Interviewer: The target is a secreted protein from Streptomycetaceae.

Target sequence: MRTLVLMSALVIAATPSAAPSAPTPADVPAGHVYFWPDPNQTGTAFDYAPPGYKEADAQVMRHAYSFASKATATVYAISRPSSGPCLYRPILPEEYSTNWVDWATKFDGVSDTTMGCAAD

Starting minibinder: NKQQLLKLIFAIAMQMDNPEEFFHMMMRMIERMMIQLTAMIRELKSKKNKSKRDKRLIKELFEMRRELAEFYDMVAMMLEQYREWKKKQ

Modelled complex:
């Protein structure tokens, strides 16, 4: 019996059953932006609606691996590192991400302005 | 093909006097493109009598914007990798 063939078969069989197949931006209320701590819009959502700045809660602070926007205007993810300028990433109307690895660990909050931060 | 493009972008950036400014410049350019696509989508969605071609174009513009947003995030990741490398020097 070849161990390599058994391991390959187990990996293939496990993968299709575990993945959430569809993010559901439709669960986001009109005018709102949701951020989730896990990929594929999973976990307890952090809810934002303009106007102003809202600091992330403990679940998504520096740990926001997915988002979905139903806002009618661009909003801005904000990062405030301990040194250097603050940073923003624009989030456009009806934009979403299922695996936001590039910005997930930078996320400190969200605003309807760039707050004078630098694009990142 | 995306991986080849990212390797090329990083190689070009490393030849620049200020790689950080190059990455920021690319991100600003991508942001402007995404804003332009958003305006086009809004204009098409405001039509009262949308044809089947209009609805298909809206979907295609959303897909193009999504690809640009992924590219924006990839450039931001390259900038962060450059900053981490630079800290170790």
């Amino acid at each position: 019996m070849r161990t390599l063939v058994l391991m390959s078969a187990l990996v293939i069989a496990a993968t299709p059953s575990a993945a959430p197949s569809a993010p559901t931006p439709a669960d986001v209320p009109a005018g709102h932006v949701y951020f989730w701590p896990d990929p594929n819009q999973t976990g307890t959502a952090f809810d934002y609606a303009p106007p102003g700045y809202k600091e992330a809660d403990a679940q998504v602070m520096r740990h926001a691996y997915s988002f979905a926007s139903k806002a009618t205007a661009t909003v801005y993810a904000i990062s405030r590192p301990s040194s250097g300028p603050c940073l923003y990433r624009p989030i456009l109307p009806e934009e979403y991400s299922t695996n936001w690895v590039d910005w997930a660990t930078k996320f400190d909050g969200v605003s309807d302005t760039t707050m004078g931060c630098a694009a990142d | 093909n995306k991986q080849q493009l990212l390797k090329l972008i990083f190689a070009i950036a490393m030849q620049m006097d200020n790689p950080e400014e190059f990455f920021h410049m690319m991100m600003r350019m991508i942001e402007r493109m995404m804003i332009q696509l958003t305006a086009m989508i809004r204009e098409l969605k405001s039509k009262k009598n949308k044809s089947k071609r209009d609805k298909r174009l809206i979907k295609e513009l959303f897909e193009m914007r999504r690809e640009l947003a992924e590219f924006y995030d990839m450039v931001a990741m390259m900038l962060e990798q450059y900053r981490e490398w630079k800290k170790k020097q």

Designer: Every structure and binding outcome here is predicted, not measured.

Interviewer: What do the binder mutations E31D, Y72F and E80D do?

Designer: E31 hydrogen-bonds to target Y88, Y72 to the backbone of target D120, and E80 forms a salt bridge with target K106. The design ranks far worse, with no reliable placement. Shorter acids and a missing hydroxyl may break those links, but their effects can't be separated.

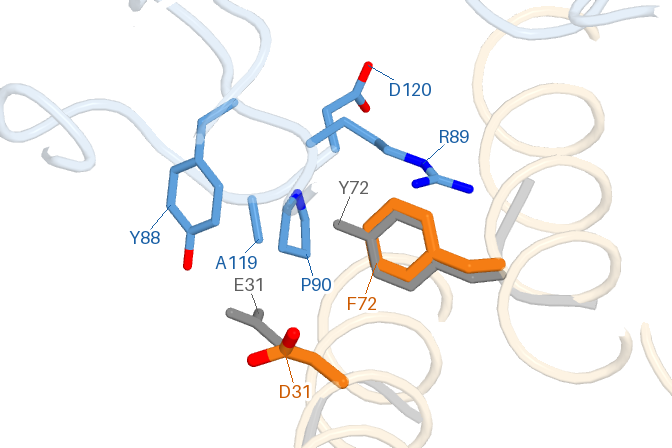
Y72F and E31D near target Y88 and D120, with old side chains gray, new ones orange and target residues blue. The close-ups each come from a single predicted structure, whose polar contacts are dashed; the text counts only contacts that most of the models share.

Interviewer: And A69F?

Designer: A69, on helix 3, grazes target R89 and E95. The predicted effect is strongly negative. No dependable complex forms, perhaps because the ring is too bulky here.

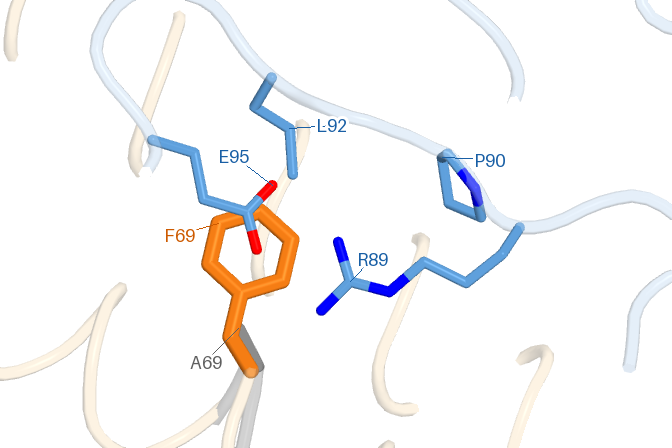
A69F near target R89 and E95.

Interviewer: What about I35L?

Designer: I35, on helix 2, brushes target L92. This ranks better and becomes the template for further mutations. L35 lightly touches target T74 and L92, and the binder shifts, bringing its E80 near the like-charged target D120. Moving the side chain's branch outward may ease the fit.

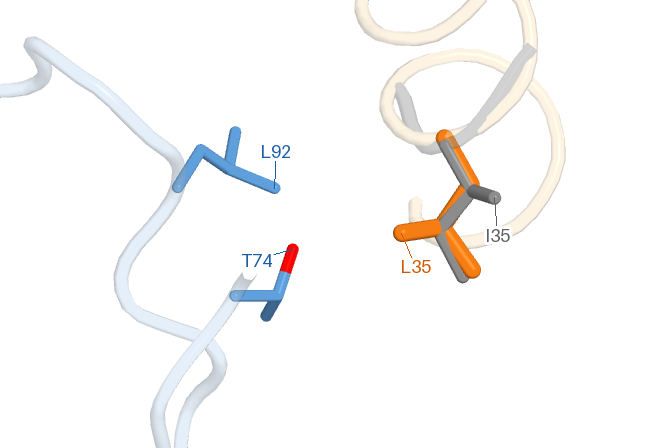
I35L beside target T74 and L92.

Interviewer: How about E63A, R65L and D73E?

Designer: E63 has no steady partner. R65 rests on target L92 and hydrogen-bonds to the backbone of target P93, while D73 pairs with target R89. The design ranks far worse and finds no clear position. Leucine's side chain cannot make that hydrogen bond, and glutamate may misplace the charge.

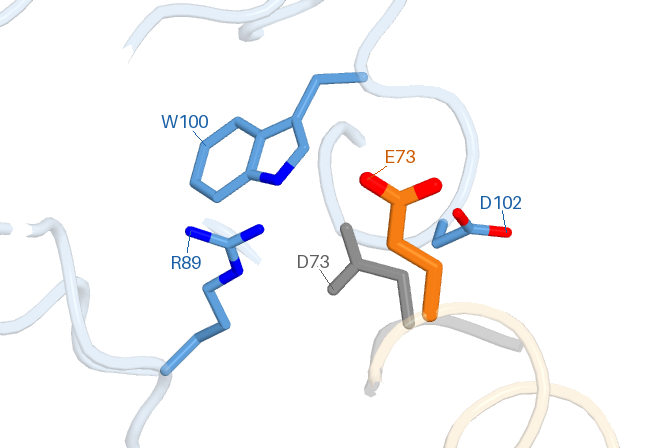
D73E near target R89, W100 and D102.

Interviewer: And M27R, R65I and D73T?

Designer: M27 lies against target D120, R65 holds the target's P93 backbone, and D73 pairs with target R89. The predicted effect is strongly negative, leaving the placement uncertain. Losing both polar links is a plausible cause.

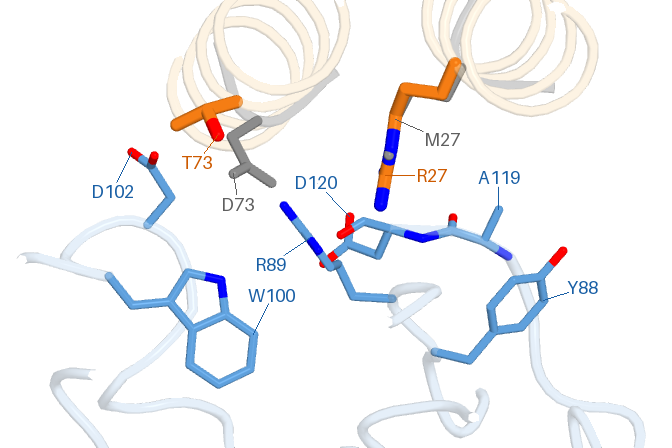
D73T and M27R near target R89 and D120.

Interviewer: What happens with K45Y, R65K and R83I?

Designer: K45 and R83 form salt bridges with target E94 and D120, respectively, and R65 bonds to target P93. This ranks far worse, without a credible complex. Two charge pairs disappear, and lysine may not reproduce arginine's reach.

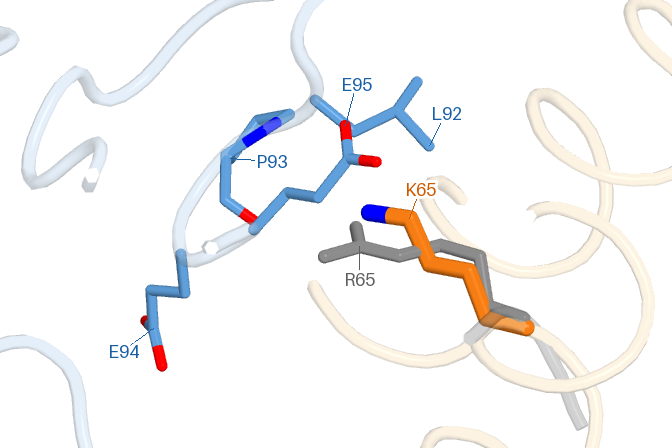
R65K beside target L92 and P93.

Interviewer: And Q36N, T38M and F71L?

Designer: Q36 makes no lasting contact, T38 sits against target P93, and F71 meets target I12. The design ranks far below the template, with no settled placement. Methionine might crowd the proline, or leucine might lose the ring's packing.

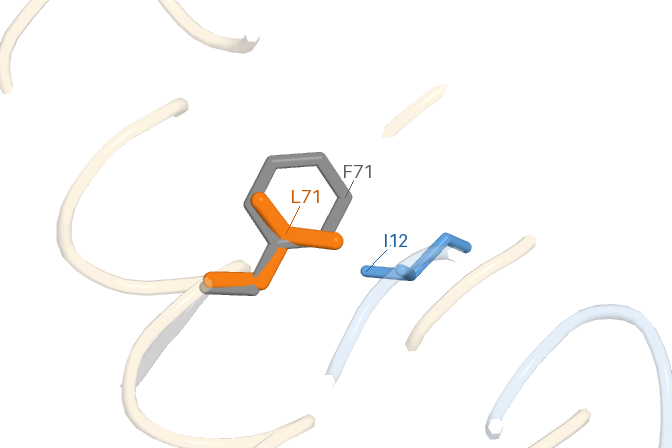
F71L near target I12.

Interviewer: What about E31Y, R66S and L79V?

Designer: E31 hydrogen-bonds to target Y88, R66 to the backbone of target Y96, and L79 skims target D120. The predicted effect is sharply negative. The interface becomes uncertain, possibly because both hydrogen bonds are disrupted.

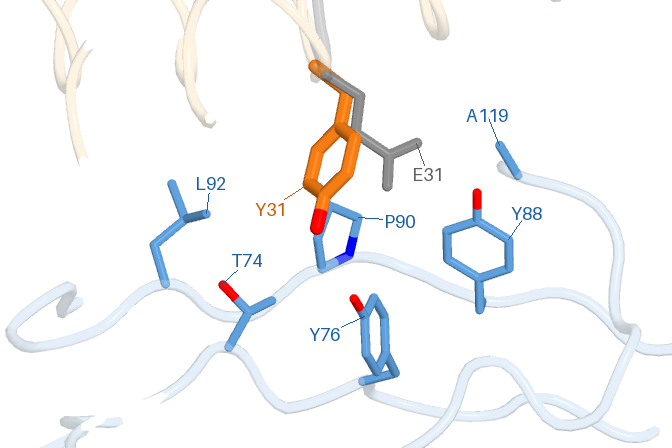
E31Y near target Y88 and P90.

Interviewer: How do T38S, L61N and A69R fare?

Designer: T38 contacts target P93, L61 has no regular partner, and A69 grazes target R89 and E95. Together the mutations rank far worse, giving no trustworthy arrangement. Arginine may be too large at 69, and asparagine may weaken the helix.

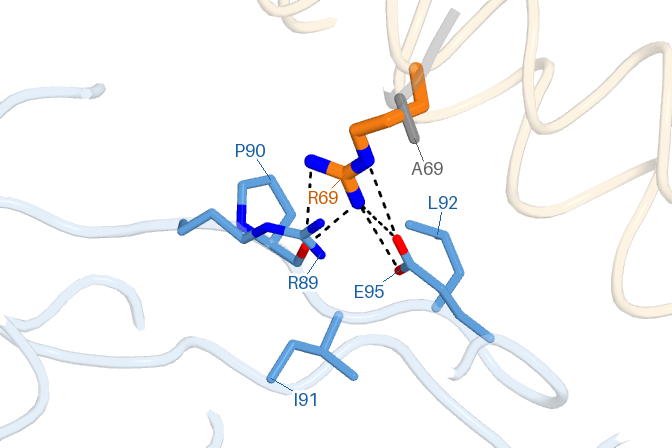
A69R near target R89 and E95.

Interviewer: And L35Y, F62L and D73Q?

Designer: L35 brushes target T74 and L92, F62 leans on target E94, and D73 pairs with target R89. The predicted effect is heavily negative, and the binder's position is unresolved. Glutamine gives up the salt bridge, though altered packing at either other site could matter too.

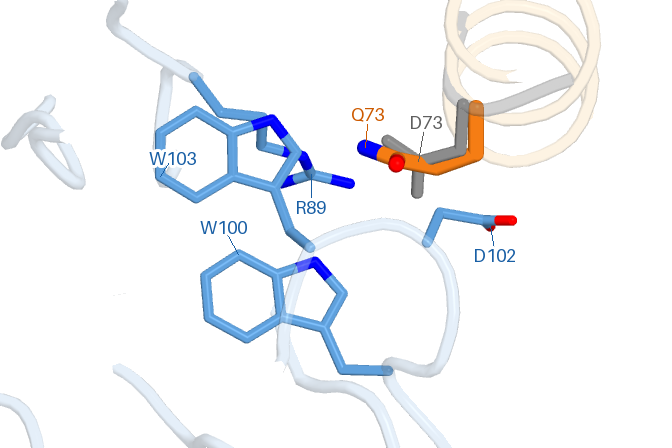
D73Q near target R89, W100 and D102.

Interviewer: What about E31R, E63G and D73S?

Designer: E31 bonds to target Y88 and D73 to target R89, while E63 has no steady contact. This design ranks far worse and docks unconvincingly. Removing acids near a target arginine probably hurts, and glycine may loosen helix 3.

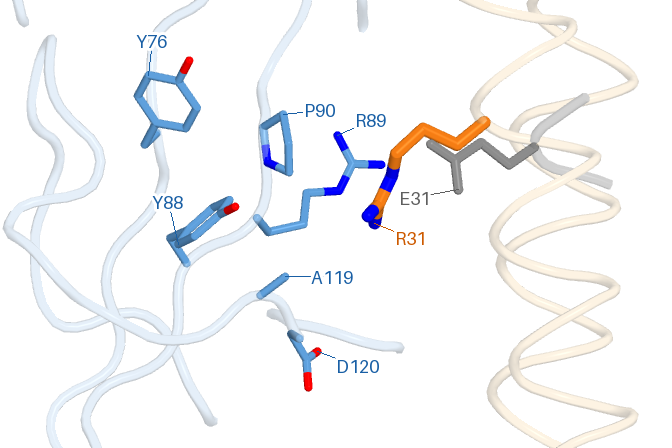
E31R near target Y88, R89 and P90.

Interviewer: And H24Q, M33K and M64Q?

Designer: H24 hydrogen-bonds to the backbone of target A119, and neither methionine consistently touches the target. The predicted effect is positive, making this the template. Q24 only grazes target A118 and A119, while K33 and Q64 find no steady partners. The binder shifts and its E80 moves away from target D120. That may ease repulsion, but the contacts don't clearly explain the gain.

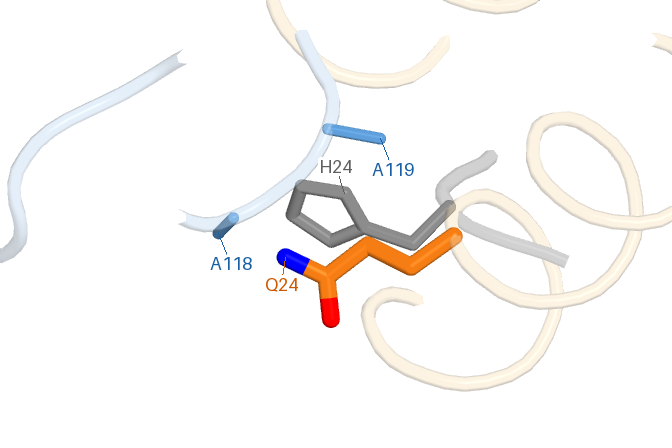
H24Q beside target A118 and A119.

Interviewer: What do T38V, R65W and R83N do?

Designer: T38 and R65 both meet target P93, and R83 pairs with target D120. The design ranks far worse, with no reliable docking. Tryptophan may fit poorly where arginine reaches the backbone, and asparagine cannot keep the salt bridge.

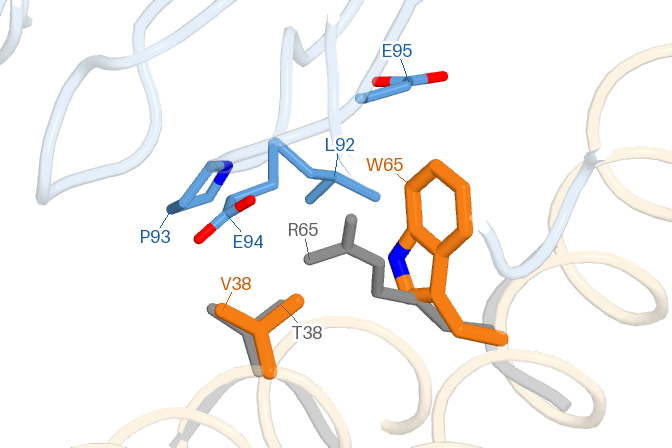
R65W and T38V near target L92 and P93.

Interviewer: And A69P?

Designer: A69 now just brushes target E95. The predicted effect is strongly positive, and this becomes the template. P69 nestles against target E95 as the binder shifts. Proline usually disrupts helices, but here its compact ring may fill a space too tight for phenylalanine or arginine, or bend the helix usefully.

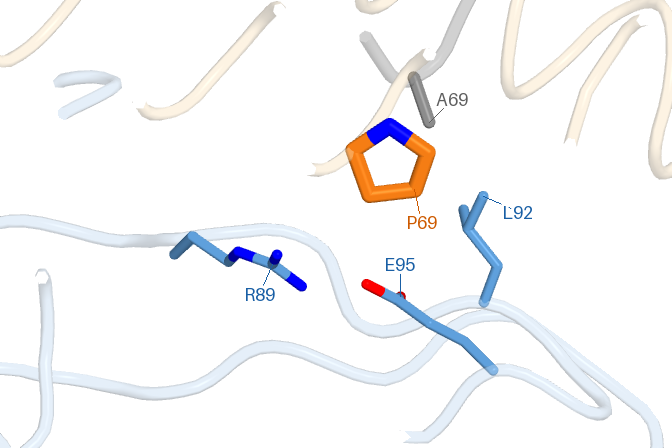
A69P near target R89, L92 and E95.

Interviewer: How about M34L?

Designer: M34, on helix 2, lies against target L92. This single mutation ranks far worse, leaving no dependable complex. The site seems to need methionine's slender, flexible chain, which branched leucine cannot mimic despite being hydrophobic.

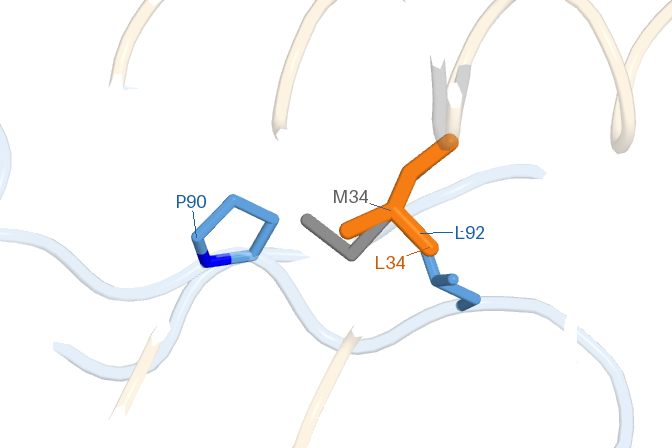
M34L beside target P90 and L92.

Interviewer: And R28H?

Designer: R28 has no persistent target contact. The ranking is essentially unchanged, so the template keeps arginine. H28 skims target A119, apparently too lightly to matter.

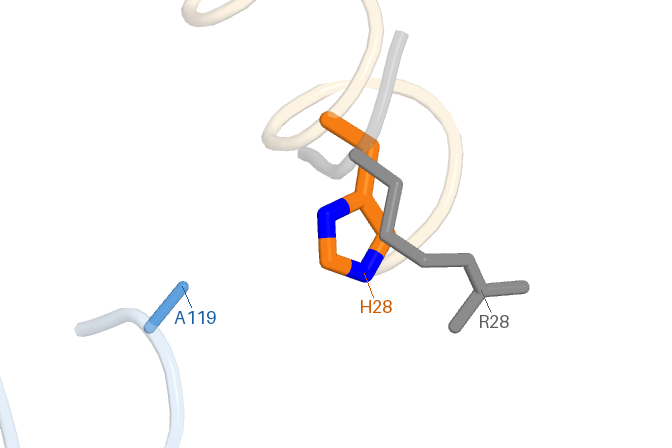
R28H near target A119.

Interviewer: What about A76T, M77V and E80V?

Designer: On helix 3, A76 grazes target D120 and M77 grazes target D102. E80 pairs with target K106 but again sits near the acidic target D120. The design ranks better and becomes the template. T76 and V80 press against target K106, and V77 against target D102.

As the binder shifts, its M34 reaches target P90, its Y72 hydrogen-bonds to the target's Y88 backbone, and its D73 bonds to target W100 and escapes the close charge of target D102. Binder M27 and Y72 stop packing against target D120. Better packing and less repulsion may outweigh the lost salt bridge, though no single mutation can take the credit.

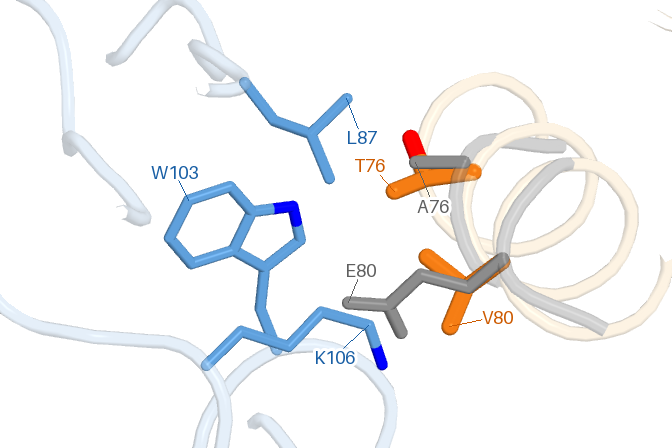
E80V and A76T near target L87, W103 and K106.

Interviewer: Which design is best overall?

Designer: That one, which ranks far better than the start and carries H24Q, M33K, I35L, M64Q, A69P, A76T, M77V and E80V.

Its sequence: NKQQLLKLIFAIAMQMDNPEEFFQMMMRMIERKMLQLTAMIRELKSKKNKSKRDKRLIKELFEQRRELPEFYDMVTVMLVQYREWKKKQ

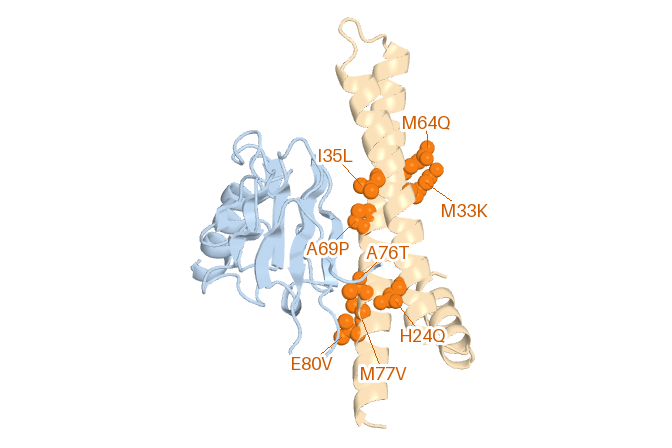
The final complex, with the target pale blue, the binder pale orange and mutated side chains as orange spheres.

Interviewer: What does this target want from a binder?

Designer: The predictions favor two helices covering the target's stretch from Y88 to E95. Single mutations give the clearest evidence: flexible methionine at binder position 34 against target P90 and L92, leucine at 35 by target T74, and compact proline at 69 against target E95.

They also favor keeping the binder's polar links: E31 and Y72 to target Y88, K45 to target E94, R65 to the target's P93 backbone, and D73 to target R89 and W100. Binder T38 and F62 add packing, while small branched residues at 76, 77 and 80 suit target D102 and K106. These positions change only in groups, so their individual importance is less certain.

The predictions argue against bulk at 69, leucine at 34, and combinations that replace binder E31, R65 or D73, even with side chains of the same charge.